# Reshaping a minibinder for a Y3-like fungal protein

The target is a glycan binding protein Y3-like domain-containing protein from an unclassified Monosporascus: MHTSFLVIVTAASSVLGGCFSGGENWATQKAIALSKAQDVCNNKYSKATFGSGQALGACYALDSDKQVDFVLEYIGGDTRTISAAECYDGFQKEINGCDHGGSTAYTNWKYTADPNAGACAPN

The starting design is a helical minibinder of 87 residues: VNLNRVKSEEEKREIFEELKKAGVFNARDDEEDKDFDFDELRRLISRLSKEDLQDLFIVARASMKGGEKYPNSKRFLKMIADLIREQ

Predicted complex (target, then binder):
């Protein structure tokens, strides 16, 4: 009977597509985090051309004494752009699917949405 | 006047590649504090503009999720922040 539960090892290898296990959580602020994800995608990431392995980041204040970091990394070759819609879809998965944020790589893009306490620093 | 400042997107990408090779983006929760060559890191990032340093700070902080409590990771983040303030 106990050897049949080696499935536990198999099942434990995949939890919510790269969710962070600790740190700050979204609490009641997922809606504003989604709004900020749309903002960064519309106004920054969809306007950039990414080189191979290049990442860009941005920080936004949330409703309370929290902030969110959004990082988008291109993991393919040459250069690439991203539509605002594809950008948003990647970040919303890390927000909606991960209570402490997450970092997940797909075919071309790695999305990180990371809530933290405090203000966006520095500057 | 800023003779060491990067002049092209290609030079910025080269700096980013050197930072990746140094391992500054791999400090996750379950890893030990990393031992970085801070003189080399300072030399690389001091060539970046304020805007690029601001971007790098966010990328590095997010990549260090849970690991930012380690002294060497905090030191690198502080180095970036200090360079931003010097602009």

The site centers on the target's strands, around G53 to C59 and D69 to V71, flanked by K44 on a helix and by F20, A121 and P122 in loops. The binder's third helix lies against these strands, with its first and fourth helices reaching the edges. All structures and binding effects here are computed predictions, not laboratory measurements.

## 1. D55Y + F57Y + R61T

What do two tyrosines and a threonine do for helix 3? Binder D55 and R61 form salt bridges with target K44 and D69, respectively, while F57 rests on target P122.

Predicted binding is greatly reduced, and the model cannot place the binder reliably. Removing both bridges may contribute.

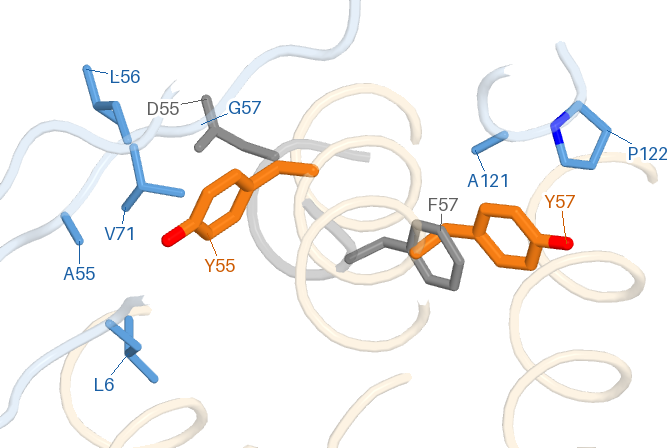
D55Y + F57Y near target G57 and P122, with old side chains gray, new ones orange and target residues blue. Throughout, dashed lines are the polar contacts of just the one model drawn; only those that persist from model to model count as bonds in the text.

## 2. Q54S + V59E + K65H

Is there room for an acid at position 59? Binder V59 sits against target A55, L56 and V71. Binder Q54 meets target N123, and K65 touches target F20 and pairs with target D114.

The candidate is far less likely to bind, by the model, and has no dependable placement. Burying a charge among hydrophobic residues is a plausible cost.

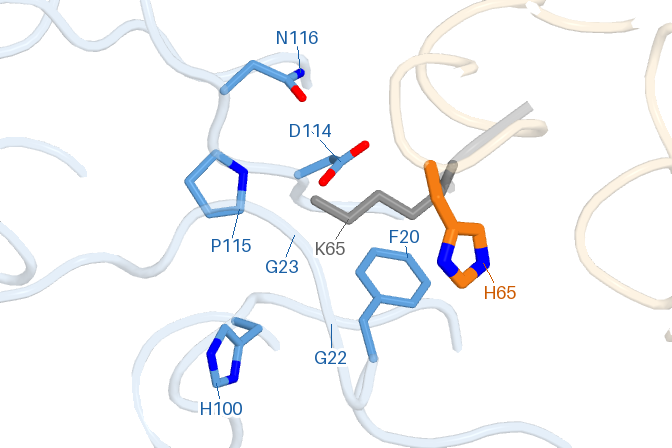
K65H beside target F20 and D114.

## 3. R13I + F57L + R61E + K65T

What if three positive charges go and F57 shrinks? Binder R13 touches target G51, F57 covers target P122, and R61 and K65 pair with target acids.

This is a much poorer predicted binder, with no settled arrangement. Target D69 may repel the new glutamate.

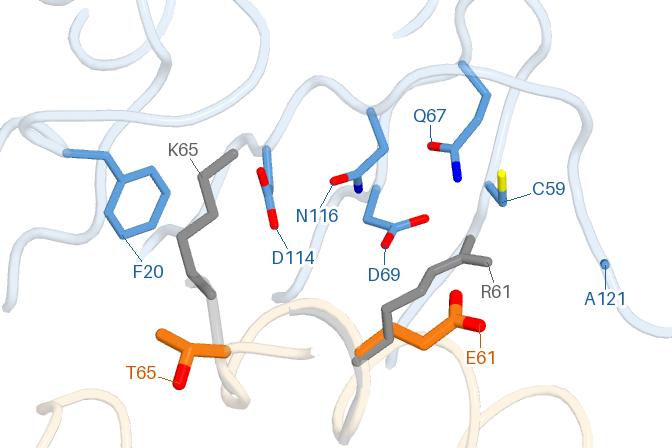
K65T + R61E, overlaid on the earlier pose, near target D69 and D114.

## 4. D55N + A62L + K65E

Can a larger hydrophobic residue stand in for charge pairs? Binder A62 only grazes the target, while D55 and K65 bridge to target K44 and D114.

Predicted binding falls sharply. L62 reaches target V71 and T112, but N55 loses its bridge and E65 sits near target D114, where repulsion may outweigh the added packing.

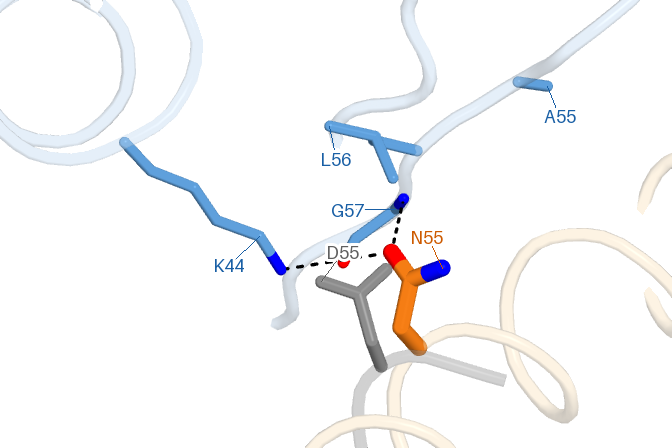
D55N beside target K44, L56 and G57.

## 5. R28N + D55N + R61N + R85E

Can neutral amides replace the bridging D55 and R61? Binder R28 has no lasting contact, and R85 skims target P122.

The swaps are predicted to impair binding. N55 keeps a hydrogen bond to the target's G57 backbone, but N61 hardly reaches target D69, and R13 leaves target G51. The missing bridges probably matter.

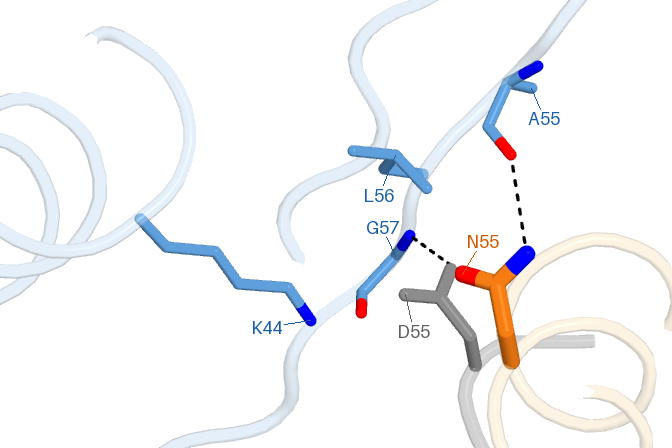
D55N with target K44 and A55 to G57.

## 6. K20L + I58L + I84V

How do two leucines and a valine fit? Binder K20 pairs with target E73, I58 lies over target G57 to C59 and D69, and I84 brushes target P122 and N123.

Predicted binding drops steeply, leaving no trustworthy complex. Position 58 may prefer branching next to the backbone, though that swap is not isolated.

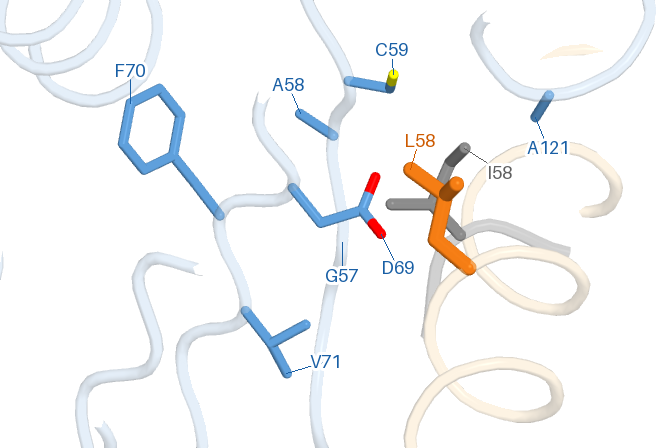
I58L over target G57, A58, C59 and D69.

## 7. F16L + E17G + A62I + R85A

What happens at lightly engaged positions? Binder F16, A62 and R85 only graze the target, and E17 makes no steady contact.

The result is a poorer predicted binder. L16 meets target Q54 and I62 covers target D69, V71 and T112, so the contacts do not explain it. Glycine might destabilize helix 1.

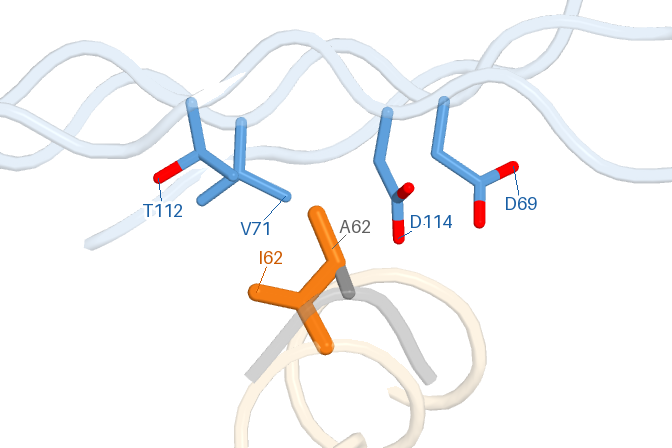
A62I among target D69, V71 and T112.

## 8. D55N + R61F + E68N

Does an aromatic ring suit position 61? Binder R61 holds target D69 and the A121 backbone, D55 pairs with target K44, and E68 has no regular partner.

Predicted binding is reduced. F61 rests on target N116 instead, which apparently cannot offset two lost bridges.

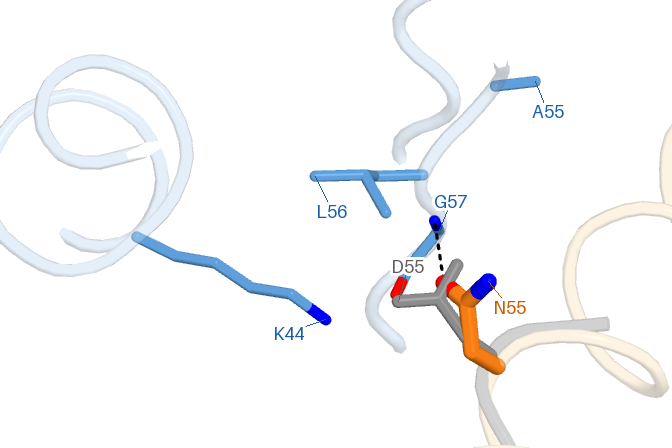
D55N next to target K44 and G57.

## 9. K20T + R61V + A81F

What about shorter residues at 20 and 61 and a bigger one at 81? Binder K20 and R61 pair with target E73 and D69, and A81 touches target P122.

By the model, binding is far less likely. The placement is uncertain, so lost charge pairs and crowding at target P122 are only possibilities.

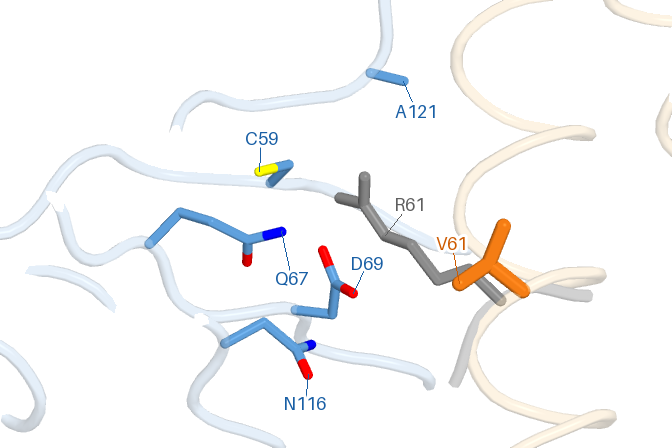
R61V near target Q67, D69 and A121.

## 10. D29M + R61M + A62E + K65V

How does the end of helix 3 fare with more negative charge? Binder R61 and K65 pair with target D69 and D114, A62 lies near both acids, and D29 is unengaged.

Predicted binding is severely reduced, with no reliable docking. E62 would probably face those acids just as their positive partners disappear.

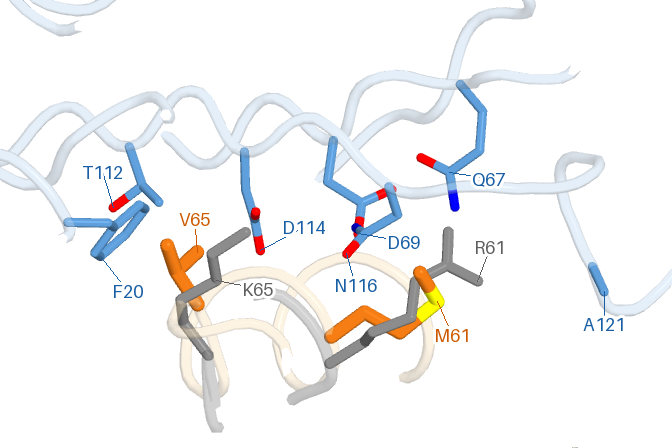
K65V + R61M, overlaid on the earlier pose, near target F20, D69 and D114.

## 11. R28K + I58T + A62V

What if position 58 shrinks while 62 grows? Binder I58 covers target G57 to C59 and D69, A62 scarcely reaches the strands, and R28 has no stable contact.

This is a better predicted binder and becomes the working design. V62 settles on target D69, V71 and T112, while T58 keeps its neighbors except target C59. Binder K20 gains a hydrogen bond to the target's G53 backbone as R13 leaves target G51. Valine plausibly fills a gap, though similar contacts did not rescue candidate 7.

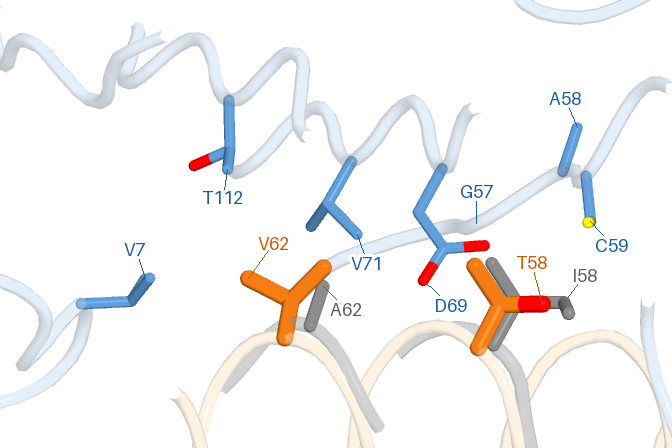
I58T + A62V against target G57, D69, V71 and T112.

## 12. E17L + K20E + A27V + K69Y

Can position 20 reverse its charge? Binder K20 bonds to the target's G53 backbone, E17 brushes target S52, and A27 and K69 lack steady partners.

The candidate is less likely to bind, by the model. Glutamate cannot donate lysine's hydrogen bond, a loss that may outweigh R61's new bond to the target's C120 backbone.

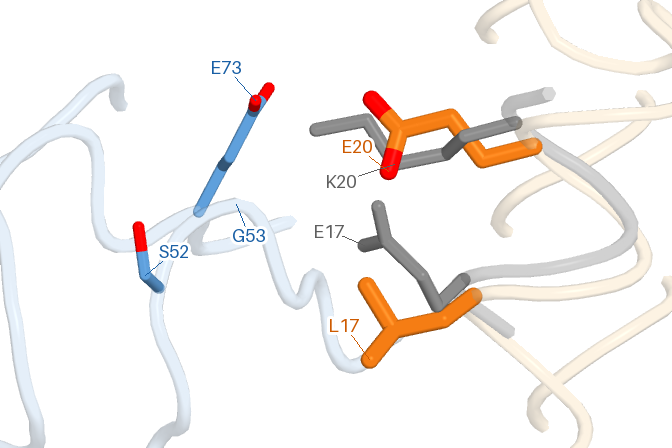
K20E + E17L near target S52, G53 and E73.

## 13. F16N + K20R + R61E

How do a polar 16, an arginine at 20 and an acidic 61 combine? In the working design, F16 lies on target Q54 and A55, K20 bonds to target G53, and R61 pairs with target D69.

They are predicted to impair binding greatly. The binder shifts, N16 makes only glancing contact, and D55 loses its hold on the target's G57 backbone. R20 still touches target G53, but E61 faces target D69, suggesting repulsion.

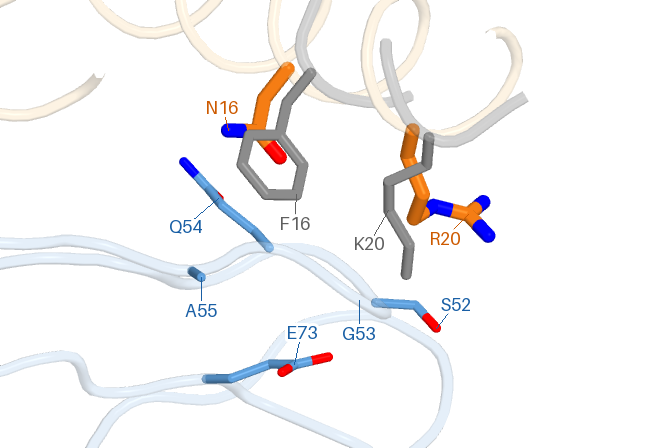
F16N + K20R beside target G53, Q54 and A55.

## 14. F25L + A27M + D55K

Does lysine belong at position 55? Binder D55 engages target K44, L56 and G57, while loop residues F25 and A27 have no consistent contacts.

Predicted binding is much reduced, and no convincing complex emerges. A long, positive side chain near target K44 is the likeliest cause.

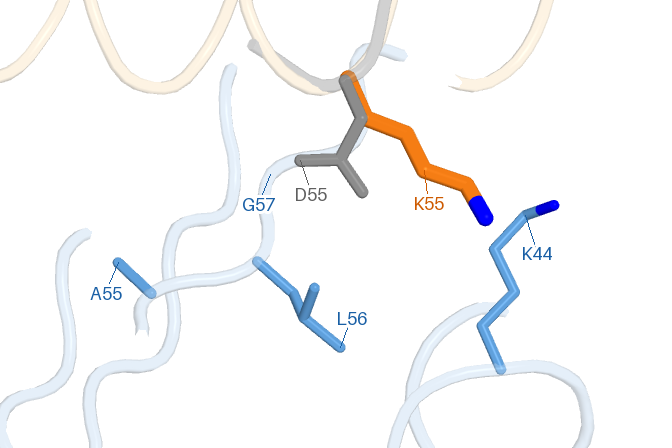
D55K near target K44 and L56.

## 15. R13L + F16W + K20I + D55S

What comes of a more hydrophobic helix 1 and a smaller residue 55? Binder R13 and K20 bond to the target backbone at T49 and G53, F16 covers target Q54 and A55, and D55 bridges to target K44.

Predicted binding is improved, and all four swaps join the working design. The binder repositions, with L13 on target G51 and I20 on target G53. W16 keeps the old ring's contacts and adds a hydrogen bond to the target's G53 backbone. S55 retains the bond to target G57, while binder E51 takes over target K44, which may make the aspartate dispensable. Binder R61 and I84 also gain contacts with target A121 and P122, so no single swap earns the credit.

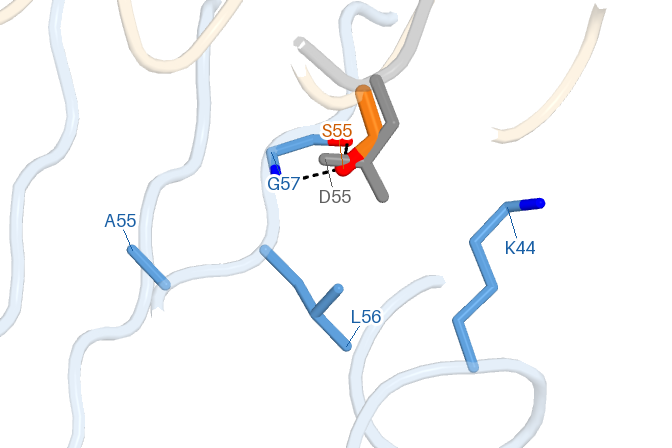
D55S beside target K44 and G57.

## 16. W16R + A22L + A81E

Will the edges accept charges? Binder W16 holds target G53 to A55, A81 meets target P122, and A22 is unengaged.

The candidate is a far poorer predicted binder. R16 keeps only target Q54, E81 hardly meets target P122, and the binder moves, loosening L13, I20 and F57. The ring may help anchor helix 1.

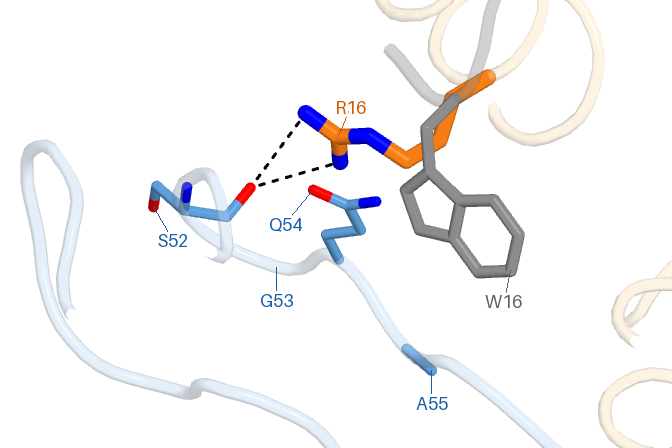
W16R along target S52 to A55.

## 17. E9P + E17N + I84W

What does a broad ring on helix 4 do, alongside two fewer acids? Binder I84 touches target P122, while E9 and E17 have no persistent contacts.

The swaps are predicted to improve binding, and all are kept. W84 spans target P122 and N123, and N17 brushes target S52. Binder L13 gains target Q54 and F57 gains target A121, although R61 loses its backbone bond and A81 leaves target P122. Wider coverage of this loop may explain the gain.

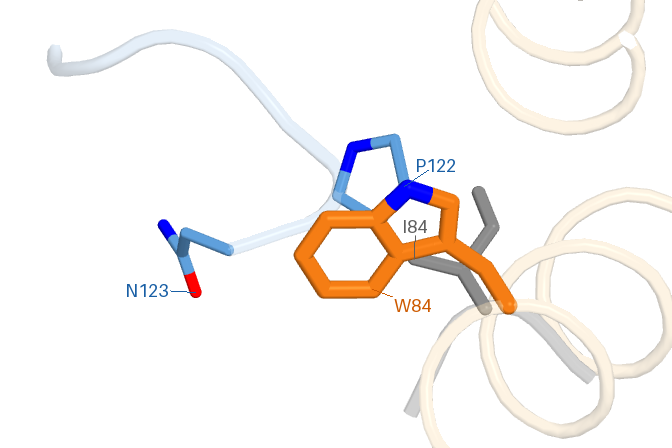
I84W against target P122 and N123.

## 18. V59Q + R61Q + V62W

Can the center take two glutamines and a tryptophan? Binder V59 and V62 both contact target V71, and R61 pairs with target D69.

Binding becomes much less likely, by the model, which finds no secure placement. Crowding, buried polarity and the missing bridge could each contribute.

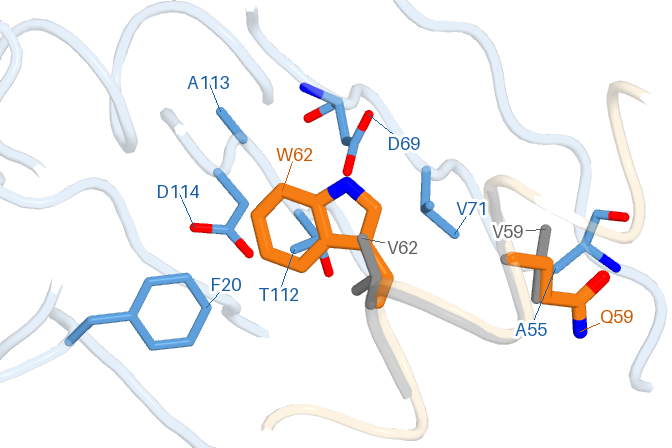
V62W + V59Q, overlaid on the earlier pose, near target A55, V71 and T112.

## What this target wants

The best design is candidate 17, which also carries the swaps of candidates 11 and 15 and is a far better predicted binder than the start: VNLNRVKSPEEKLEIWNELIKAGVFNAKDDEEDKDFDFDELRRLISRLSKEDLQSLFTVARVSMKGGEKYPNSKRFLKMIADLWREQ

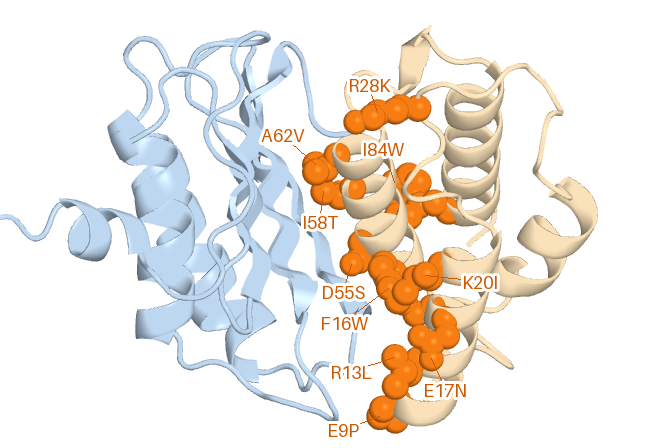
The final complex, with the target pale blue, the binder pale orange and changed side chains as orange spheres.

At the center, the predictions favor compact binder side chains against the target's strands: serine at 55 bonding to the G57 backbone, threonine at 58, and valines at 59 and 62 around target V71. They also favor keeping binder R61 opposite target D69 and K65 beside target F20. Every candidate replacing either fares worse.

At the edges, they favor broad hydrophobic surfaces: binder L13 and W16 along target G51 to A55, and F57 and W84 around target P122.

They disfavor acids facing target D69 or D114, lysine or tyrosine at 55, polar residues at 59, a large residue at 62, and losing the ring at 16. Because the swaps always come in groups, each of these preferences remains an inference.